The target was FliS from Clostridia, a flagellar secretion chaperone. The site was a mostly helical surface, with hydrophobic side chains lying alongside polar and charged ones.

Target sequence: MSVNARAYQQYRNSVVETASPGRLLLMLYNAAIRNLDAAHRAIEDQNTVQANDCLLKAQDILLELMSTLDMEYEIAKQLLSLYDYMYRQLIQANVKKDVELVDEVRGFLVELRDTWQEAIKRNVSTSTSNADKTQRVCVKG

Starting binder, a 115-residue nanobody: QLQLVESGGGLVQAGGSMRLSCAASRNSDILQMGWHRQAPGKQRELVAKIIVRRPSYADSVKGRFTISRDNTKNTVYLQMNSLKVEDTAVYYCAASVLADLKTYWGQGTQVTVSS

This is the structural model for those sequences.
């Protein structure tokens, strides 16, 4: 395990232990976005090893997002469909080294993150019960 | 608490075109918008949906209908081309809201395609 991978894992473990479900969700989106930014730069630099590594990390984050959805909620089915689409697009981006596909998925993640931020803020201002339900759509438990 | 107002329906001849609009009272926490339709004596069916920016369509309308979303106007559109008599239905706008974990519906707009 490289020093960067170990440092990332230690950071992620520490924040998970202390973070609320909504904060964890936003951290996953931001981590995926950072990996896609690094992948874009790596593809432009023709660094295919780094591009592959960054894209696989983003794919792993999408798998985590999909696996933690609470399918009791109908809206989780809509999110699952979009996450699956993004995951497939990243596979194609990596095969083709295609920055346009990387940027497409990045755009979805930014818009989703911003939508979640607004939903979380809205639930905090109106009801604690709604905040708990909204966060549970993405993180079981 | 989300309000959806459809417009643009009416009477059109087969082969013609029509554009439906649906204005939402807010937009910032809406994950998905879409259009459903219900013909007389039939169940309501999905026509088109757009999650964030990704559209999808029922097989019966692919290539003829286009859904788009304008977040600056809180509006979703359905462009319907090459209309057929079987497209006659009440068309309903739907929006799925993350904050509420709930789908909201408009009152519907009639589309009638005459032969």
């Amino acid at each position: 395990m490289s020093v960067n991978a170990r440092a990332y894992q230690q950071y992620r473990n520490s924040v998970v232990e202390t973070a609320s479900p909504g904060r964890l969700l936003l951290m996953l989106y931001n981590a995926a976005i950072r990996n896609l930014d690094a992948a874009h730069r790596a593809i432009e630099d023709q660094n295919t090893v780094q591009a592959n590594d960054c894209l696989l990390k983003a794919q792993d984050i999408l798998l985590e997002l999909m696996s933690t959805l609470d399918m009791e909620y109908e809206i989780a089915k809509q999110l699952l469909s979009l996450y699956d689409y993004m995951y497939r697009q990243l596979i194609q981006a990596n095969v083709k080294k295609d920055v346009e596909l990387v940027d497409e998925v990045r755009g979805f993640l930014v818009e989703l993150r911003d939508t979640w931020q607004e939903a979380i803020k809205r639930n905090v201002s109106t009801s604690t019960s709604n905040a708990d339900k909204t966060q549970r759509v993405c993180v079981k438990g | 608490q989300l309000q959806l107002v459809e417009s643009g329906g009416g009477l059109v001849q087969a082969g013609g075109s029509m554009r439906l609009s649906c204005a939402a009272s807010r937009n910032s926490d809406i994950l998905q918008m879409g259009w459903h339709r219900q013909a007389p004596g039939k169940q309501r069916e999905l026509v088109a949906k757009i999650i964030v920016r990704r559209p999808s369509y029922a097989d019966s309308v692919k290539g003829r209908f286009t859904i788009s979303r304008d977040n600056t106007k809180n509006t979703v559109y359905l462009q319907m081309n090459s209309l057929k008599v079987e497209d006659t239905a009440v068309y309903y706008c739907a929006a799925s809201v993350l904050a509420d974990l709930k789908t909201y519906w408009g009152q519907g707009t009639q589309v009638t395609v005459s032969s």

Residues are numbered sequentially along each chain, without an antibody numbering scheme. Initially, the binder's CDR1 loop reached from target I75 to R122, CDR2 lay against target L82, F108 and E111, and CDR3 met target Y73, W116, A119 and their neighbours. Each design introduced swaps into the best sequence so far, called the reference. All structures and binding changes came from computational assessment of predicted interfaces, and none was measured.

## Design 1: A99Q/L101I

In CDR3, binder A99 touched target A119 and R122 and made backbone hydrogen bonds to N123 and T134, while binder L101 contacted target Y73, K133, T134 and V137. On this prediction, A99Q/L101I would make binding much weaker. The variant could not be placed reliably on the target. Glutamine may have crowded the alanine's position, but the effects of the swaps could not be separated.

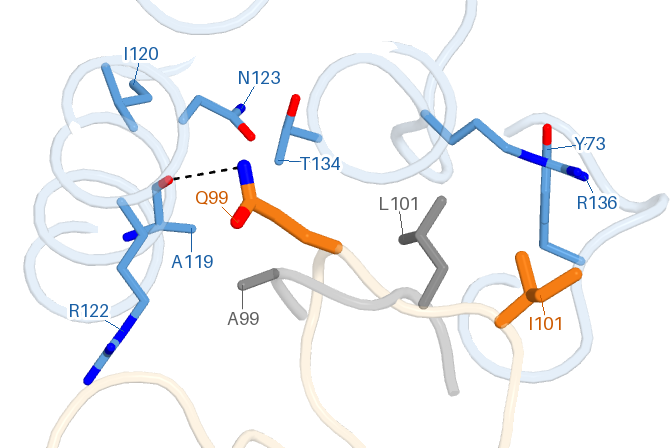
A99Q/L101I near target Y73, A119, N123 and T134, with old side chains gray, new ones orange and target residues blue. These views use one predicted model apiece and draw its polar contacts as dashes; a bond that most other predictions lack is treated as absent in the text.

## Design 2: Q32L

Binder Q32, in CDR1, rested against target Q78. Q32L is best thought of as a predicted upgrade to binding, and it became the reference. Leucine kept that contact, while binder K49 gained a hydrogen bond to target Q78 and binder D29 gained packing against target E118. Removing a polar neighbour may have freed Q78 to pair with the lysine.

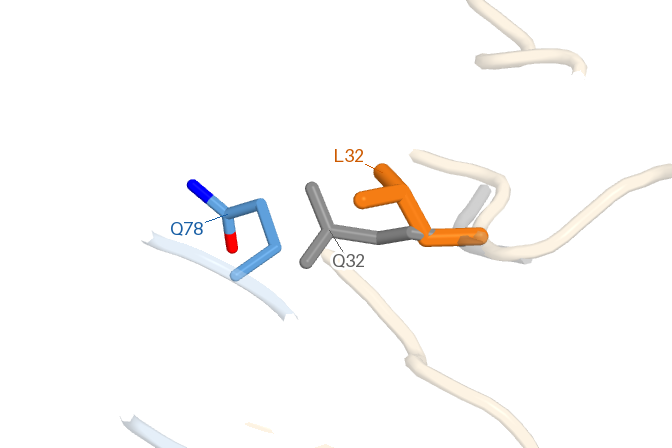
Q32L beside target Q78.

## Design 3: D29G/R53H

Binder D29 in CDR1 touched target E118, A119 and R122, forming a salt bridge with R122. Binder R53 in CDR2 lay against target G107 and E111, forming a salt bridge with E111. What D29G/R53H did was boost predicted binding, and both swaps joined Q32L in the reference.

Glycine only grazed the target, while histidine packed against target F108 and E111 and hydrogen-bonded to E111. Binder N27 gained contact with target E118 and a backbone hydrogen bond to R122, although binder S28 and R54 lost contact with target E118 and L82, respectively. A better fit may have outweighed the lost salt bridges, but neither swap was tested alone.

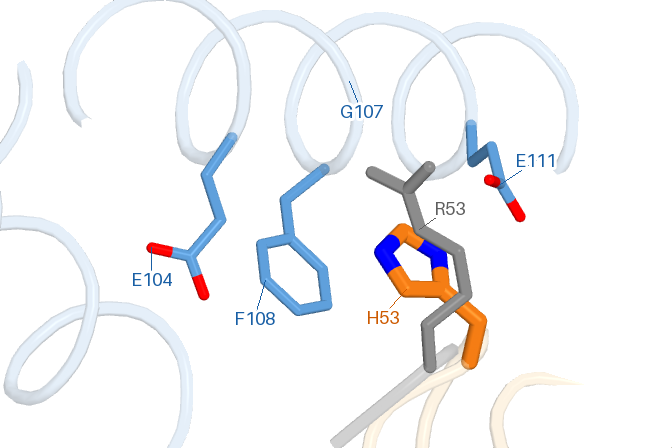
R53H with target E104, G107, F108 and E111.

## Design 4: L101D

In the reference, binder L101 lay against target Y73, I75 and T134. In the computational screen, L101D was predicted to weaken binding greatly. Aspartate retained only the Y73 contact. Binder L98 and H53 also lost packing against target I75 and E111, respectively, and binder A99 lost its hydrogen bond to target N123. A short, charged side chain was probably a poor match for this largely nonpolar patch.

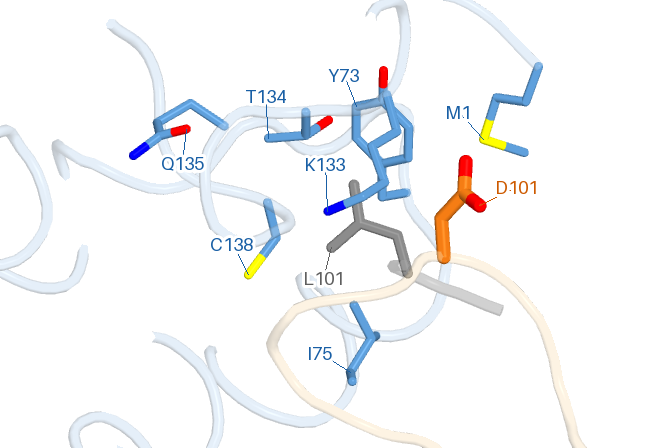
L101D near target Y73, I75 and T134.

## Design 5: G29F

Binder G29 made only glancing contact with target T115, E118 and A119. G29F was evaluated for its effect on binding, and the prediction was strongly unfavorable. No dependable bound arrangement emerged. The aromatic ring may have been too large for the space between CDR1 and the target helix.

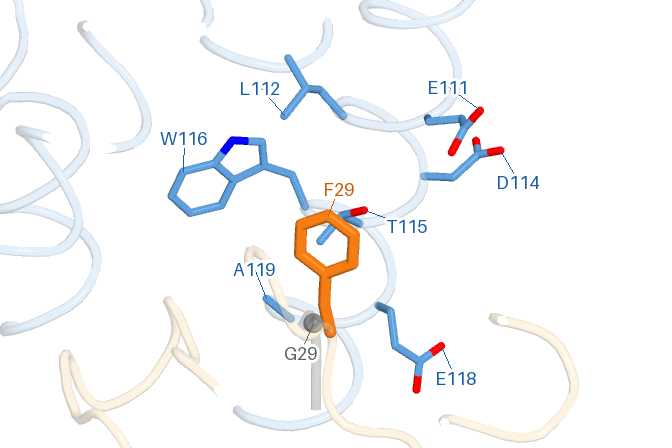
G29F laid onto the earlier design's pose, near target T115, E118 and A119.

## Design 6: H53R/A99V

Binder H53 touched target F108 and hydrogen-bonded to E111, while binder A99 sat against target A119 with a backbone hydrogen bond to N123. As modelled, H53R/A99V would make binding far weaker. Arginine recovered its G107 contact and E111 salt bridge but left F108. Valine kept A119 without the bond to N123. Either loss could have contributed, and the restored salt bridge evidently did not compensate.

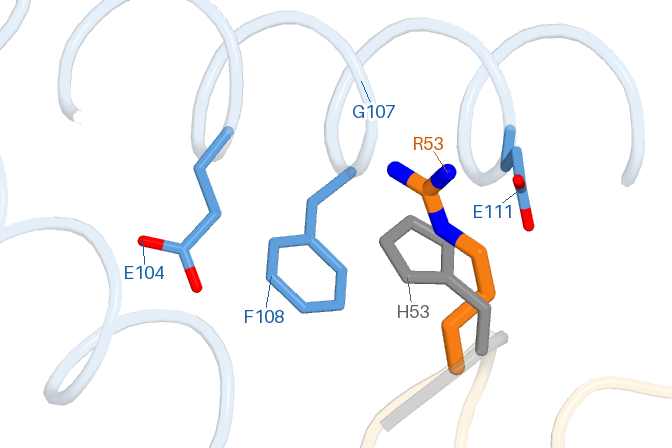
H53R with target E104, G107, F108 and E111.

## Design 7: A99I

This swap changed only binder A99, the CDR3 residue next to target A119 and N123. A99I amounted to a large downgrade in predicted binding. Isoleucine touched both residues but lost the backbone hydrogen bond to N123. Binder N27 also lost its bond to target R122, and binder S96 its contact with target I75. The larger, branched side chain probably held the binder's backbone away from the helix.

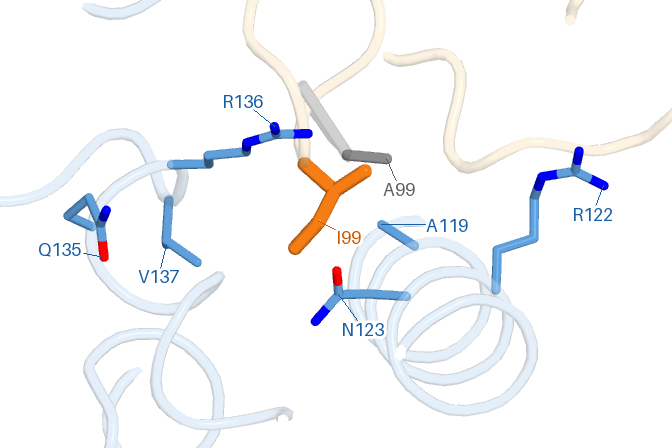
A99I near target A119, R122 and N123.

## Design 8: G29L

Leucine replaced binder G29, which lightly brushed target T115, E118 and A119. The computed effect of G29L was to reduce binding sharply. The model found no convincing placement for the variant. As with phenylalanine, the added bulk may not have fitted, or the loop may have needed the backbone freedom of glycine.

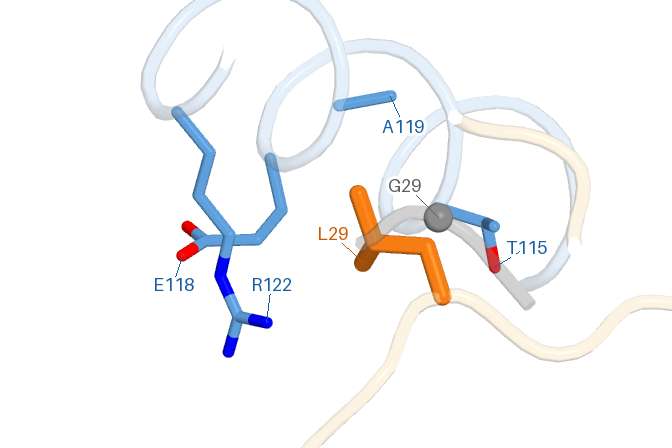
G29L with target T115, E118, A119 and R122.

## Design 9: H53L/A99Y

Binder H53 contacted target F108 and E111, and binder A99 contacted target A119 and N123. In the screen, H53L/A99Y was predicted to weaken binding severely. The complex was too uncertain for new contacts to be assigned. Leucine cannot form histidine's side-chain hydrogen bond, and tyrosine is larger than the isoleucine already tried at position 99, so either swap could have been responsible.

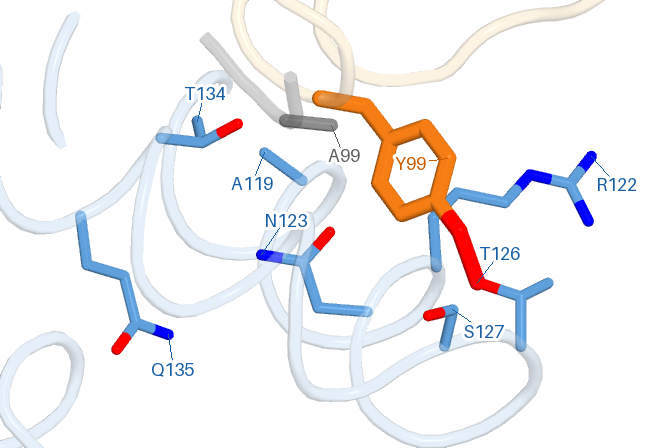
A99Y near target A119, R122, N123 and T134.

## Design 10: R26E/L31F

In the reference's CDR1, R26 had no persistent contact with the target, whereas L31 nestled against target I75 and L79. R26E/L31F was assessed for its effect on binding, and the computed call was strongly unfavorable. No trustworthy pose was obtained. Phenylalanine may have overfilled a hydrophobic space suited to leucine, although an effect of the charge reversal could not be excluded.

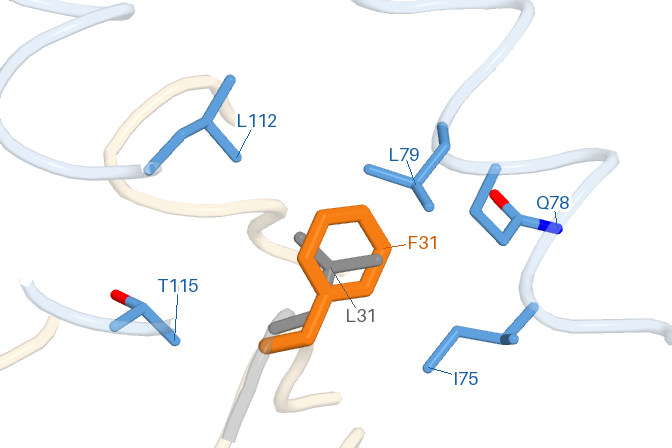
L31F near target I75, Q78, L79 and L112.

## Design 11: G29H

Histidine took the place of binder G29, which skimmed the target helix at T115, E118 and A119. On this prediction, G29H would leave binding much weaker. Histidine packed against target E118, but binder N27 lost both its own E118 contact and its backbone hydrogen bond to target R122. Together with G29F and G29L, this suggested that bulk here disturbed the loop whether the side chain was polar or hydrophobic.

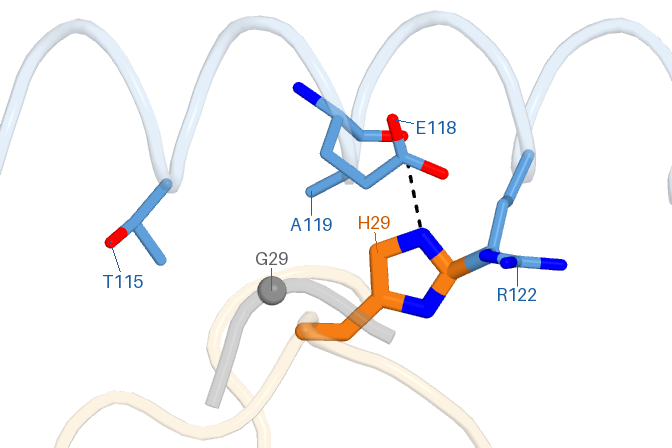
G29H with target T115, E118, A119 and R122.

## Design 12: K49S

Binder K49, in CDR2, donated a hydrogen bond to target Q78. K49S can be regarded as a major downgrade to modelled binding. Serine scarcely reached Q78. Binder I51 gained contact with target L79, but binder N27 and L98 lost packing against target E118 and T115, respectively, and binder A99 lost its bond to target N123. Lysine's long reach may therefore have helped to seat the whole interface.

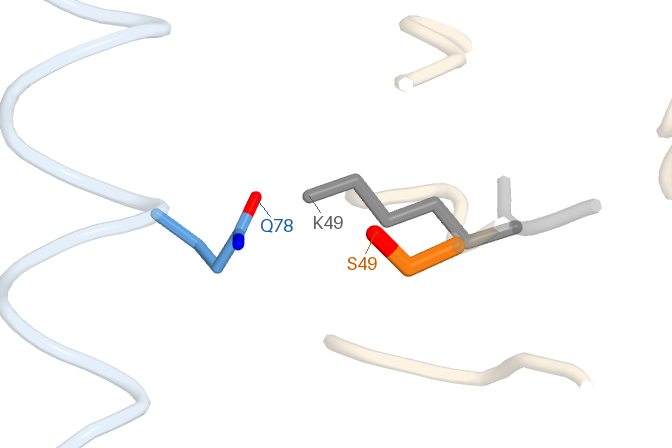
K49S beside target Q78.

## Design 13: L101N

Asparagine replaced binder L101 where it met target Y73, I75 and T134. What L101N did was reduce predicted binding, though less severely than L101D. Asparagine touched target Y73 and V137 but not I75 or T134. Binder S96 and H53 lost packing against target I75 and E111, respectively, and the bond from binder A99 to target N123 disappeared. The comparison suggested that polarity here was costly and a negative charge more so.

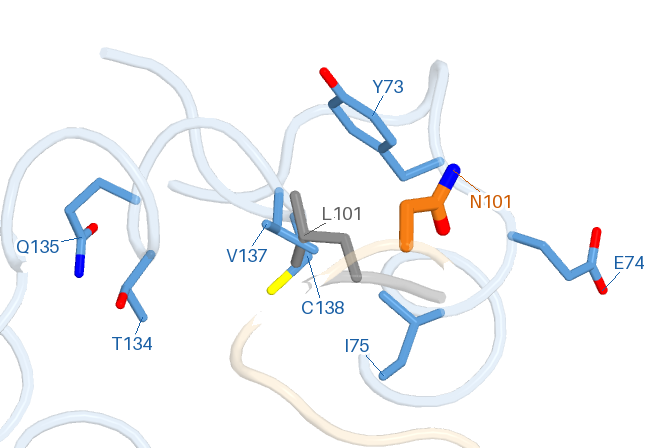
L101N near target Y73, I75, T134 and V137.

## Design 14: S96L/L101F

In CDR3, binder S96 and L101 both touched target I75, with L101 also reaching target Y73 and T134. The screen predicted that S96L/L101F would weaken binding greatly. The binder's position could not be established with confidence. Enlarging both side chains may have overcrowded the surface around I75, despite the added hydrophobicity, but neither swap was examined separately.

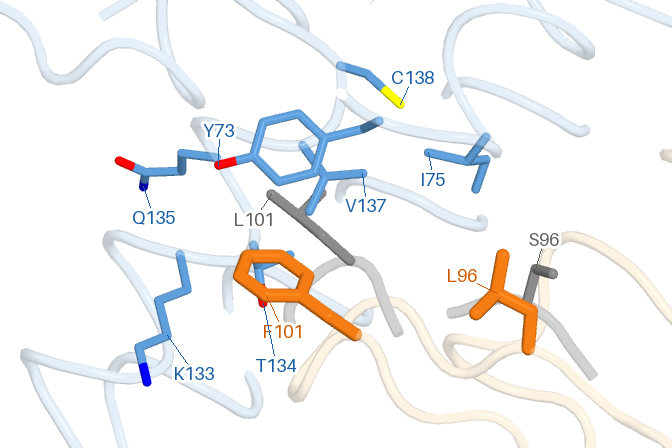
S96L/L101F near target Y73, I75, T134 and V137.

## Design 15: N27K

Binder N27, in CDR1, leaned on target E118 and made a backbone hydrogen bond to R122. When N27K was evaluated, the predicted effect on binding was strongly unfavorable. Lysine still touched E118 but formed no salt bridge, and the bond to R122 was lost. Binder S28 gained contact with target R122, while binder H53 lost its packing and hydrogen bond with target E111. A long, positive side chain near R122 may have shifted the binder.

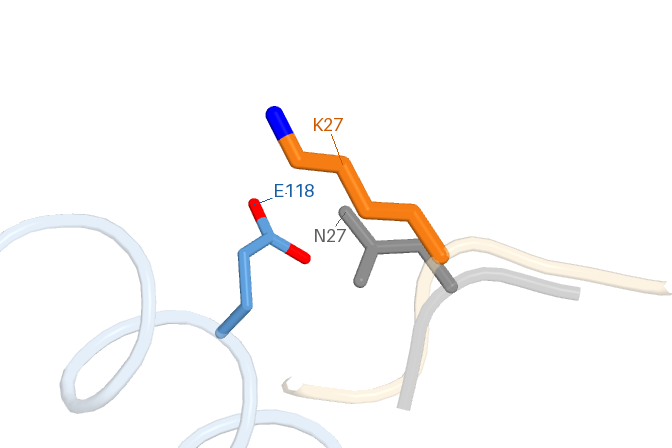
N27K beside target E118.

## Design 16: L32V/L101I

Binder L32 rested on target Q78, and binder L101 on target Y73, I75 and T134. According to the model, L32V/L101I would make binding far weaker. No reliable complex was produced, so contacts could not explain the result. Both swaps kept hydrophobic character but moved the branch point next to the backbone, suggesting that shape mattered at one or both positions.

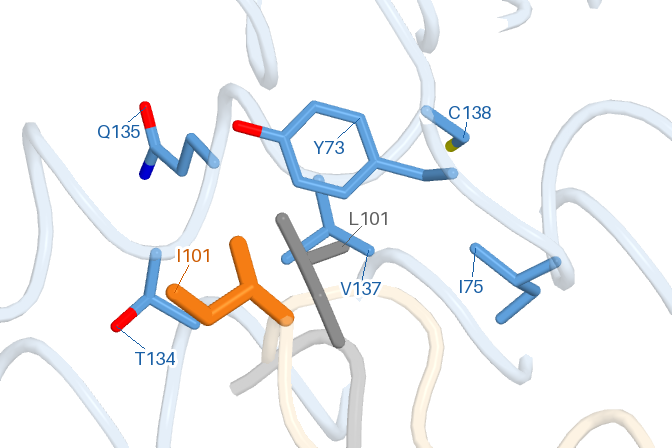
L101I near target Y73, I75, T134 and V137.

## The final design and what the target favored

The best overall was design 3, carrying D29G/Q32L/R53H. It was predicted to bind far better than the starting nanobody, with moderate confidence in the modelled interface.

Final sequence: QLQLVESGGGLVQAGGSMRLSCAASRNSGILLMGWHRQAPGKQRELVAKIIVHRPSYADSVKGRFTISRDNTKNTVYLQMNSLKVEDTAVYYCAASVLADLKTYWGQGTQVTVSS

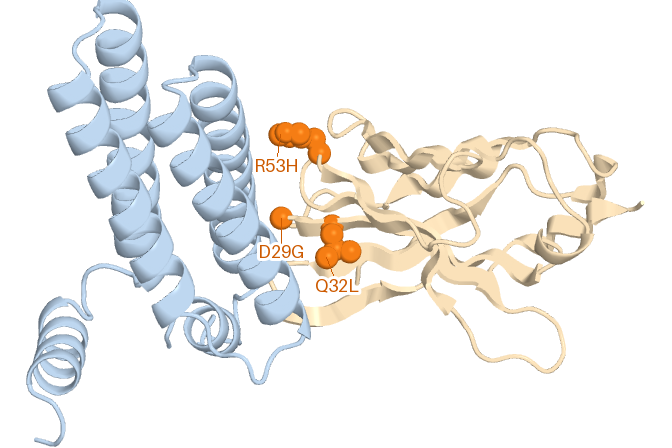
The whole final complex, with the target pale blue, the binder pale orange and the side chains that differ from the start as orange spheres.

The predictions favored aliphatic binder residues over the target's hydrophobic surface: L31 on target I75 and L79, L98 on target I75, T115 and W116, and L101 on target Y73 and I75. Binder I51, V52 and R54 covered the region around target L82, Y85 and F108, although these positions, like 98, were never varied. Target Q78 was best served by leucine at binder position 32 and a long hydrogen-bond donor, lysine, at 49. Histidine at 53 suited target F108 and E111, but its contribution was never isolated.

Along the target helix from T115 to N123, the predictions favored small binder residues, glycine at 29 and alanine at 99, together with asparagine at 27. This combination allowed backbone hydrogen bonds to target R122 and N123. The predictions argued against bulk at binder positions 29 and 99, polar or acidic residues at 101, serine at 49 and lysine at 27. Overall, they appeared to reward a close fit more than salt bridges or added hydrophobic bulk.